Interviewer: The target is 2-hydroxychromene-2-carboxylate isomerase from Pseudomonadota, with this sequence: MIEFFFDCSSPWTYIAFRNIQPLAAELQETINWKPVLVGGIFNSVNKGIYAAREDMDTPKNRYMLKDLRDNAREAGLKIAFPPRIFPVNSVKAMRGCLWIAQDAAAQPHYLAFIEATFAAYFTREEDISQDEVLAAICRQVGINAEAFLAGIARPDVKEQLKANTDEAIRRGAFGSPTFFVGEDMYFGNDRLALVRSAVLRARAKN

The starting design is a 77-residue minibinder: MKIRTYKDFLENKDELAEEIAKELGVDVEIVRRIFRNLFDNVKDDEDFYAGLEMLAMFVPEDVLEDAAGYNELRRRR

The predicted pose of the binder on its target:
């Protein structure tokens, strides 16, 4: 089993979300999807803050943006970064993922909701902090929007997001995307080859 | 200053933004934009505390401690 700690506010997490699915299918491996608030912003915080500082047009920052564009292209994604709404409050979207996972009628649309939310934010540059945007995403993927909006307000859903975030931090996570295979932690889309190797090693021990 | 609740934040956000911007060496309007984007749709303390997790991704925790007493605020949620 692969644990995937994710935040929809992270462009690298959008790329990893796309890339991990064929990897897990090939391996016939289960993904345990764990919504968190441990920043998909670790790599992008500096861009938002540093863009105001005149010295932030550096070779390293230019390469970082190129690297993001190159990896988005390879994953078949169109990512605007930063989007017009930057940063975004992803709390409601992440609570939404947790509510969808618990609701029998919504649960079949879980991955479609996550992908539609990433696309709304990074491709269409919509404000995913807004109830009306999240409701439109729900309708797009076949989730009852009123049930969704009521669900994300539930105390148990709010507490579960806090618990997932606390778990990730306790286990050493410092950003999104973060993966675990047993106790082995991997950070970033560029570590998926090591995640594959970790799964294969775990199977060889059985 | 000591921020304990969403009300405290609303009452002090201009001064808080100035302190953070000074410590980060950035235009205060960048911090004010971050505050608007993260907190304009917050309605209560519980959503405010969740929004603080997002803020900590943009502002180092030592800066938040200096400006707002963030470590104590995290213990209270």
């Amino acid at each position: 089993m692969i644990e995937f700690f994710f935040d929809c506010s992270s462009p690298w997490t959008y790329i990893a979300f796309r890339n991990i699915q064929p990897l897990a299918a090939e391996l016939q491996e289960t993904i345990n999807w764990k919504p968190v608030l441990v920043g998909g912003i670790f790599n992008s915080v500096n861009k938002g803050i540093y863009a105001a500082r005149e010295d932030m047009d550096t070779p390293k920052n230019r390469y970082m943006l190129k690297d993001l564009r190159d990896n988005a292209r390879e994953a078949g994604l169109k990512i605007a970064f930063p989007p017009r709404i930057f940063p975004v409050n992803s709390v409601k979207a992440m609570r939404g993922c947790l509510w969808i996972a618990q609701d029998a009628a919504a649960q079949p649309h879980y991955l479609a909701f996550i992908e539609a939310t990433f696309a709304a934010y990074f491709t269409r540059e919509e404000d995913i902090s807004q109830d009306e945007v999240l409701a439109a995403i729900c309708r797009q993927v076949g989730i009852n929007a009123e049930a969704f909006l009521a669900g994300i307000a539930r105390p148990d859903v709010k507490e579960q997001l806090k618990a997932n975030t606390d778990e990730a931090i306790r286990r050493g996570a410092f950003g999104s995307p973060t993966f675990f295979v047993g106790e082995d932690m991997y950070f970033g889309n560029d570590r998926l080859a090591l995640v594959r190797s970790a799964v294969l090693r775990a199977r060889a021990k059985n | 200053m000591k921020i304990r609740t969403y009300k405290d934040f609303l009452e002090n956000k201009d001064e808080l933004a100035e302190e953070i911007a000074k410590e980060l060496g950035v235009d205060v309007e960048i911090v004010r934009r971050i505050f608007r984007n993260l907190f304009d749709n917050v309605k209560d303390d519980e959503d405010f505390y969740a929004g603080l997790e997002m803020l900590a991704m943009f502002v180092p925790e030592d800066v938040l401690e200096d400006a707002a007493g963030y470590n104590e605020l995290r213990r209270r949620r």

Where do they meet?

Designer: All the structures and binding effects here are computed predictions, with nothing measured. The binder's second helix lies against a target loop containing Phe86, Pro87 and Asn89. Its third helix covers the target's Val38, Gly39 and Val91 and presents acidic side chains to the target's Arg95 and Lys158.

Interviewer: What happens with leucine in place of Ile30 and phenylalanine in place of Asn37 in the binder's second helix, plus methionine in place of Ala50 in the third?

Designer: This variant is predicted to bind far worse, so the starting design remains the baseline. Asn37 originally hydrogen-bonds to the target backbone at Phe86 and Pro87, Ala50 rests against target Val91, and Ile30 has no consistent partner. The variant cannot be placed reliably. A phenyl ring cannot make those hydrogen bonds, but any of the mutations could contribute.

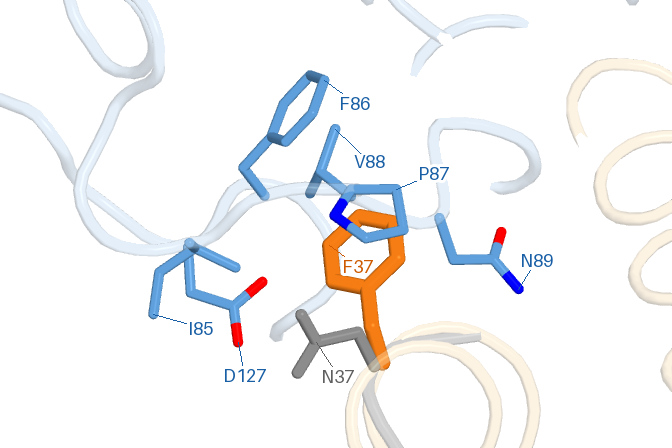
Phenylalanine (orange) in place of binder Asn37 (gray) is overlaid on the earlier pose, with target Phe86, Pro87 and Asn89 in blue. These views use one predicted model apiece and draw its polar contacts as dashes; the text counts only contacts that most of the models share.

Interviewer: And aspartate in place of Glu46, in the third helix?

Designer: The modelled interaction gets stronger, and this becomes the baseline. Both acids lie against target Lys158 and form a salt bridge with it, while binder Lys43 gains a bridge to target Asp131. The shorter side chain may let the binder settle differently without giving up its charge pairing.

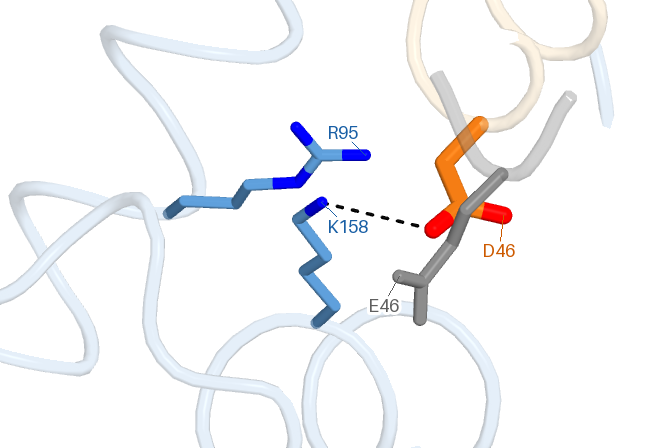
Aspartate in place of binder Glu46 is shown with target Arg95 and Lys158.

Interviewer: Further along that helix, what about glutamate in place of Phe58?

Designer: It is predicted to bind worse, so phenylalanine stays. The ring nestles against the target's Ile49, Phe86 and Pro87, whereas glutamate keeps only Pro87. A charged group that favors water is probably a poor match for this nonpolar patch.

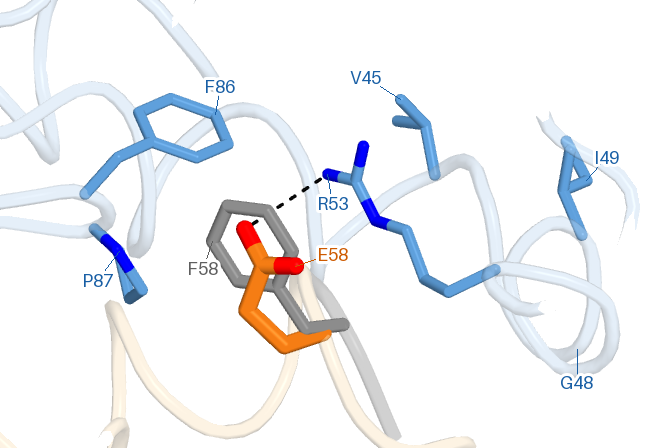
Glutamate in place of binder Phe58 appears with target Ile49, Phe86 and Pro87.

Interviewer: What does aspartate in place of Glu53 do, in the same helix?

Designer: That variant is predicted to bind better and becomes the baseline. Glutamate contacts target Gly39, and aspartate reaches Gly40 as well. Glycines leave the backbone exposed, so a shorter side chain may fit more closely there.

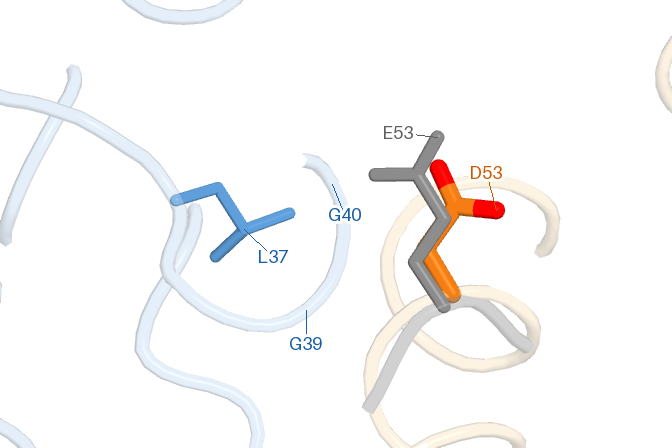
Aspartate in place of binder Glu53 is drawn with target Leu37, Gly39 and Gly40.

Interviewer: Suppose we combine arginine in place of Val26, in a loop, with glutamate in place of Arg33 and methionine in place of Asn37, in the second helix.

Designer: The modelled interaction gets weaker, and the baseline stands. Arg33 and Asn37 both hydrogen-bond to the backbone of target Phe86. Glu33 finds no lasting partner, and Met37 merely lies against target Ile85 and Pro87. Arg26 only grazes target Glu54, where valine sat snugly. Losing the hydrogen bonds is a plausible cause, though this variant does not isolate it.

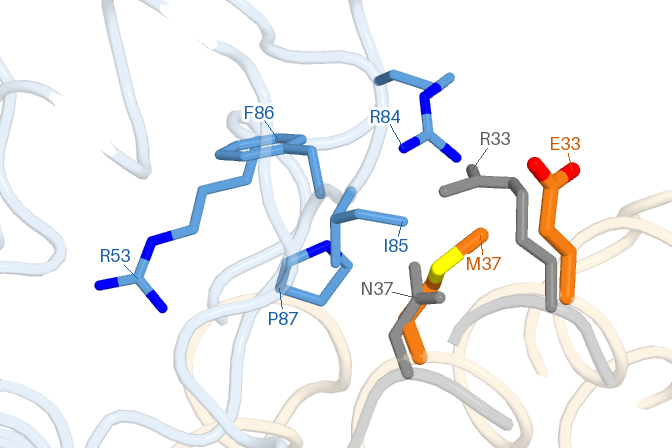
Methionine in place of binder Asn37 and glutamate in place of Arg33 are shown with target Ile85, Phe86 and Pro87.

Interviewer: How about arginine in place of Phe58?

Designer: It is predicted to bind worse and is dropped. In this baseline the ring touches the target's Tyr50, Phe86 and Pro87, and arginine retains only Phe86. With either charge disfavored, the patch seems to prefer a nonpolar partner.

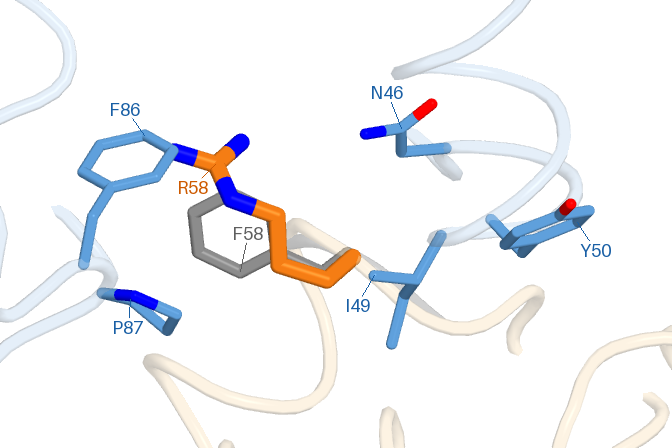
Arginine in place of binder Phe58 appears with target Tyr50, Phe86 and Pro87.

Interviewer: And leucine in place of Val59, in the adjoining loop?

Designer: Predicted binding is about the same, so valine stays. Valine has no regular target contact, and leucine just brushes target Gly48 and Tyr50, probably too lightly to matter.

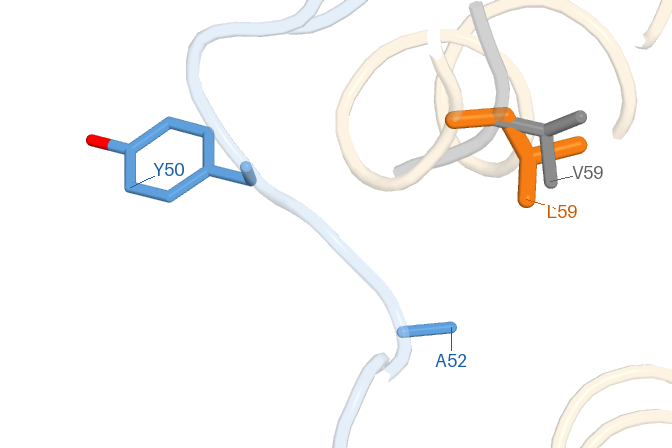
Leucine in place of binder Val59 is drawn with target Tyr50 and Ala52.

Interviewer: What about aspartate in place of Leu24 in the first helix, with glutamate in place of Asp47 and serine in place of Met57 in the third?

Designer: The modelled interaction gets weaker, and none is kept. Met57 covers target Val38 and Gly39, while serine makes only glancing contacts. Glu47 trades a salt bridge with target Arg95 for one with Lys92, and position 24 goes from no stable contact to skimming target Ile49 and Tyr50. Lost methionine packing may matter, but binder Ile30, Asp46 and Met54 also lose packing.

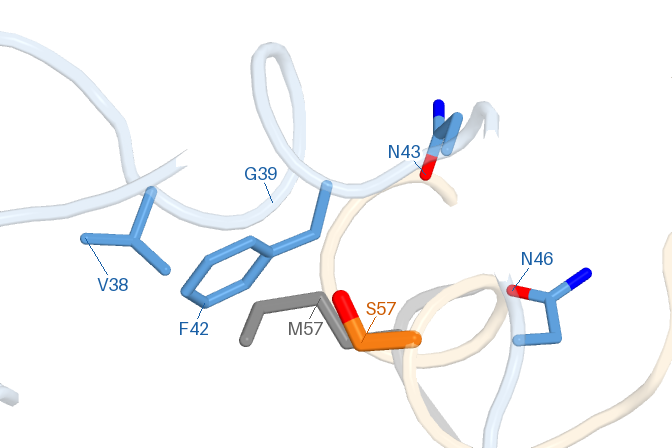
Serine in place of binder Met57 is shown with target Val38, Gly39 and Phe42.

Interviewer: Take glutamine in place of Arg33, phenylalanine in place of Asn37 and, in the following loop, leucine in place of Lys43.

Designer: The variant is predicted to bind far worse and is set aside. The original side chains supply hydrogen bonds to the backbone of target Phe86 and the salt bridge to target Asp131. Removing them together could be costly, but no dependable arrangement emerges to show what the replacements do.

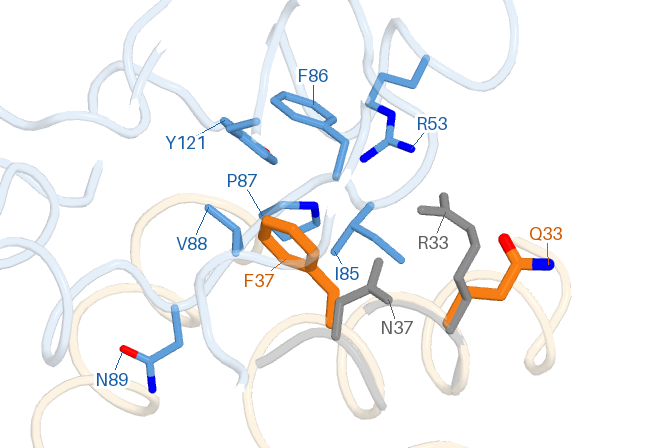
Phenylalanine in place of binder Asn37 and glutamine in place of Arg33 are overlaid on the earlier pose, with target Ile85, Phe86 and Pro87.

Interviewer: What comes of glutamine in place of Leu38, valine in place of Phe58 and isoleucine in place of Tyr70, in the second, third and fifth helices?

Designer: The modelled interaction gets much weaker, so the baseline holds. Leu38 fits against the target's Pro87, Val88 and Asn89, Phe58 covers its nonpolar patch, and Tyr70 hydrogen-bonds to target Asn43. The variant's position on the target is uncertain. Added polarity at 38 and reduced bulk at 58 might undermine the packing, though the three effects cannot be separated.

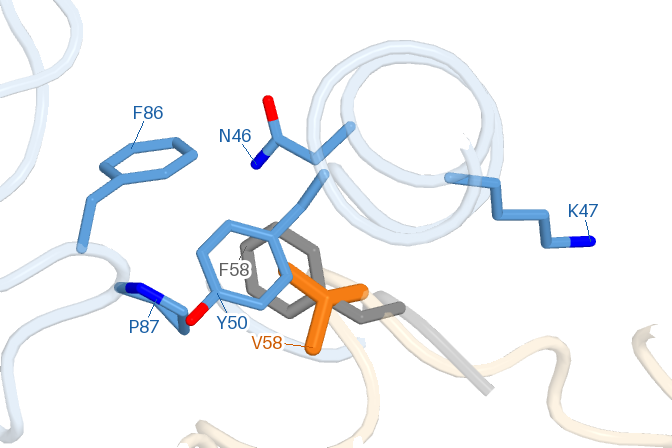
Valine in place of binder Phe58 appears with target Tyr50, Phe86 and Pro87.

Interviewer: And valine in place of Ile34, in the second helix?

Designer: Predicted binding is essentially unchanged, and isoleucine stays. Both branched side chains rest on target Pro87, suggesting that isoleucine's extra carbon adds little.

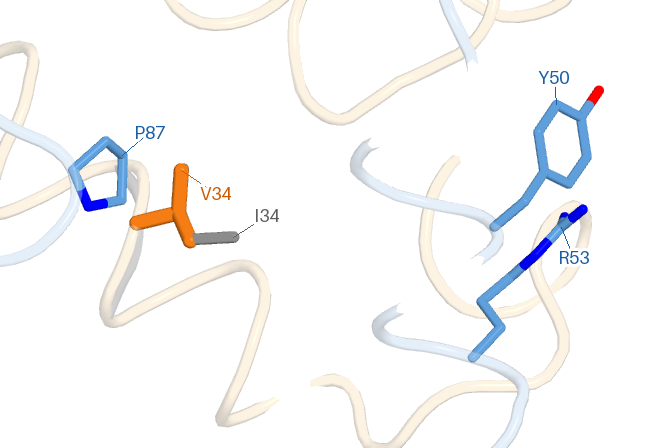
Valine in place of binder Ile34 is drawn with target Tyr50, Arg53 and Pro87.

Interviewer: What about isoleucine in place of Leu24, phenylalanine in place of Val42 in a loop, and phenylalanine in place of Arg74 in the fifth helix?

Designer: This variant is predicted to bind far worse and is discarded. Val42 hardly reaches target Asn89, whereas Phe42 presses against Asn89, Val91 and Lys92. However, binder Asn41 loses its packing against target Ser129, and binder Lys43 its bridge to target Asp131. Positions 24 and 74 make faint contacts at most, before or after. The ring may displace its neighbors, although the other mutations could share the blame.

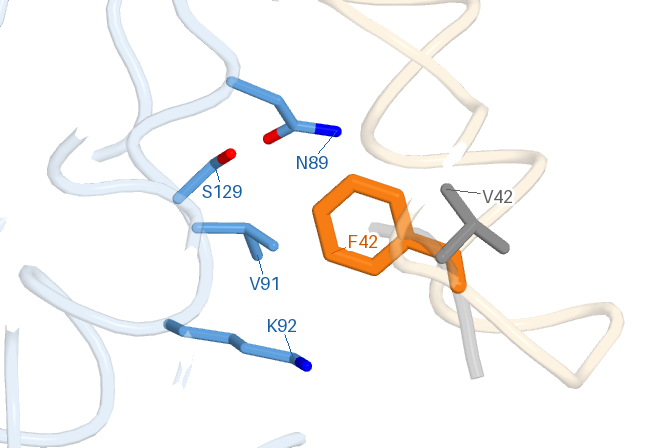
Phenylalanine in place of binder Val42 is shown with target Asn89, Val91, Lys92 and Ser129.

Interviewer: Consider glutamate in place of Lys43, with arginine in place of Glu61 and methionine in place of Ala68 in the fourth helix.

Designer: The modelled interaction gets stronger, and all three enter the baseline. Position 43 switches its salt bridge from target Asp131 to target Lys92, although it now sits near Asp131 with the same charge. Arg61 only brushes target Asn43, to which glutamate hydrogen-bonded, and neither residue at 68 has a steady contact. Binder Ile30 and Met54 also lose packing. The new bridge may help, but the contacts do not clearly explain the gain.

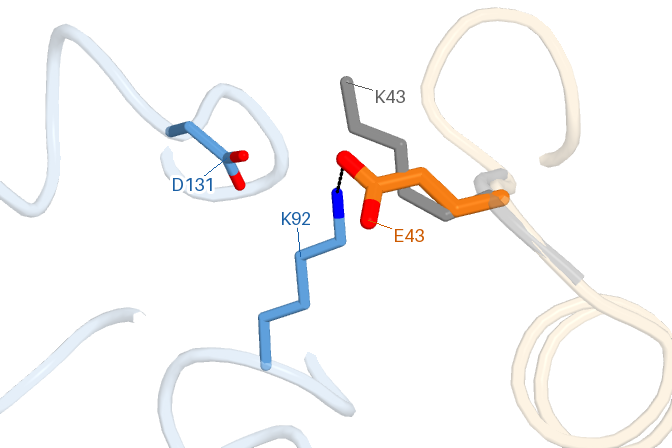
Glutamate in place of binder Lys43 appears with target Lys92 and Asp131.

Interviewer: How does methionine in place of Asp47 fare?

Designer: It is predicted to bind about equally well, so aspartate remains. The backbone hydrogen bond to target Asn89 survives, and packing against target Val91 and Lys92 replaces the bridge to Arg95. Binder Asp44 takes over that arginine, while binder Leu38 and Asn41 lose contacts. The gains and losses may cancel.

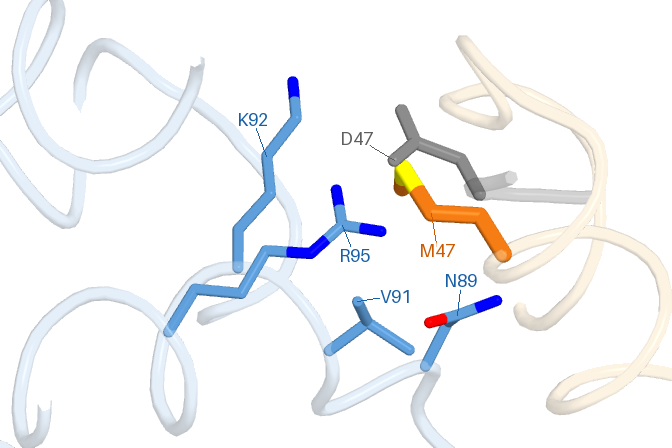
Methionine in place of binder Asp47 is drawn with target Asn89, Val91, Lys92 and Arg95.

Interviewer: And glycine in place of Met57?

Designer: The modelled interaction gets weaker, and methionine stays. It spans the target's Val38, Gly39 and Phe42, whereas glycine only skims Ile49 and Tyr50. Lost nonpolar contact is a likely cause, and glycine may also loosen the helix.

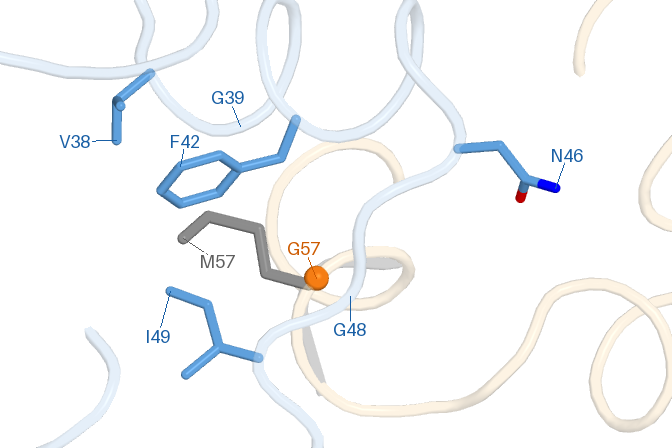
Glycine in place of binder Met57 is shown with target Val38, Gly39 and Phe42.

Interviewer: What about alanine in place of Asn37?

Designer: It is predicted to bind worse, so asparagine is retained. Alanine touches target Pro87 but gives up the contact with Ile85 and the hydrogen bond to the Phe86 backbone. Binder Arg33 loses its bond to that backbone too, suggesting that the amide helps hold both in position.

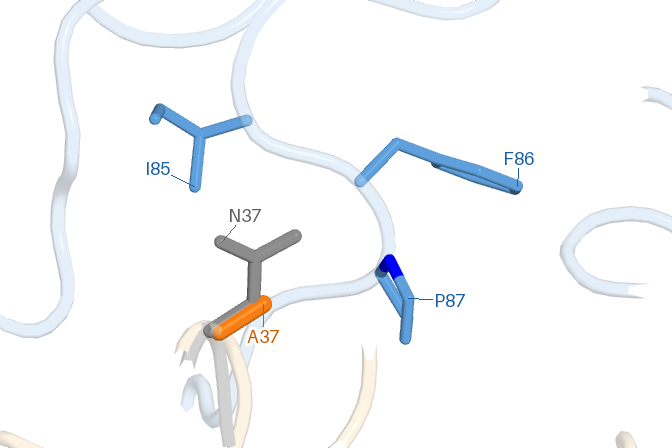
Alanine in place of binder Asn37 appears with target Ile85, Phe86 and Pro87.

Interviewer: Which design comes out best overall?

Designer: The one with aspartate in place of both Glu46 and Glu53, glutamate in place of Lys43, arginine in place of Glu61 and methionine in place of Ala68. It is predicted to bind far better than the start, with a confidently modelled interface. Its sequence is: MKIRTYKDFLENKDELAEEIAKELGVDVEIVRRIFRNLFDNVEDDDDFYAGLDMLAMFVPRDVLEDAMGYNELRRRR

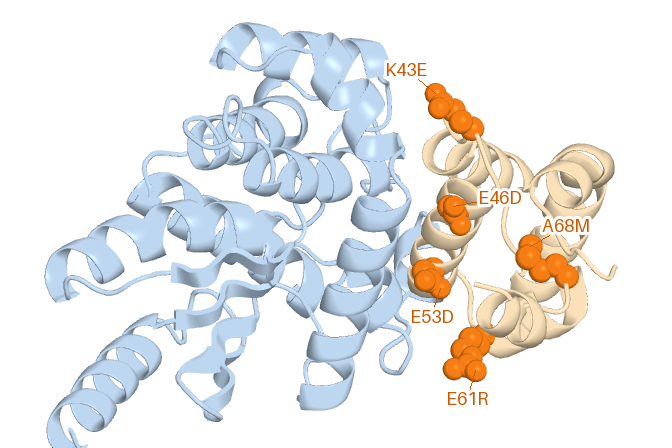
The whole final complex shows the target in pale blue and the binder in pale orange, with side chains that differ from the start as orange spheres.

Interviewer: So what does this target want from a binder?

Designer: The predictions favor hydrogen-bond donors facing the backbone of target Phe86, especially the binder's Asn37, with Arg33 alongside. They favor large nonpolar side chains at binder positions 57 and 58: methionine over target Val38, Gly39 and Phe42, and phenylalanine against target Phe86 and Pro87. Binder Leu38 and Ile34 complete the packing around that proline, with valine tolerated at 34.

Short acids are preferred at binder position 46, beside target Lys158, and at 53, over the target's glycines. Binder Glu43 pairs with target Lys92, though it is favored only as part of a combination, and binder positions 47 and 59 allow some variation. The predictions argue against putting a charge at 58, stripping away the side chain at 57, or trading the amide at 37 for a nonpolar group.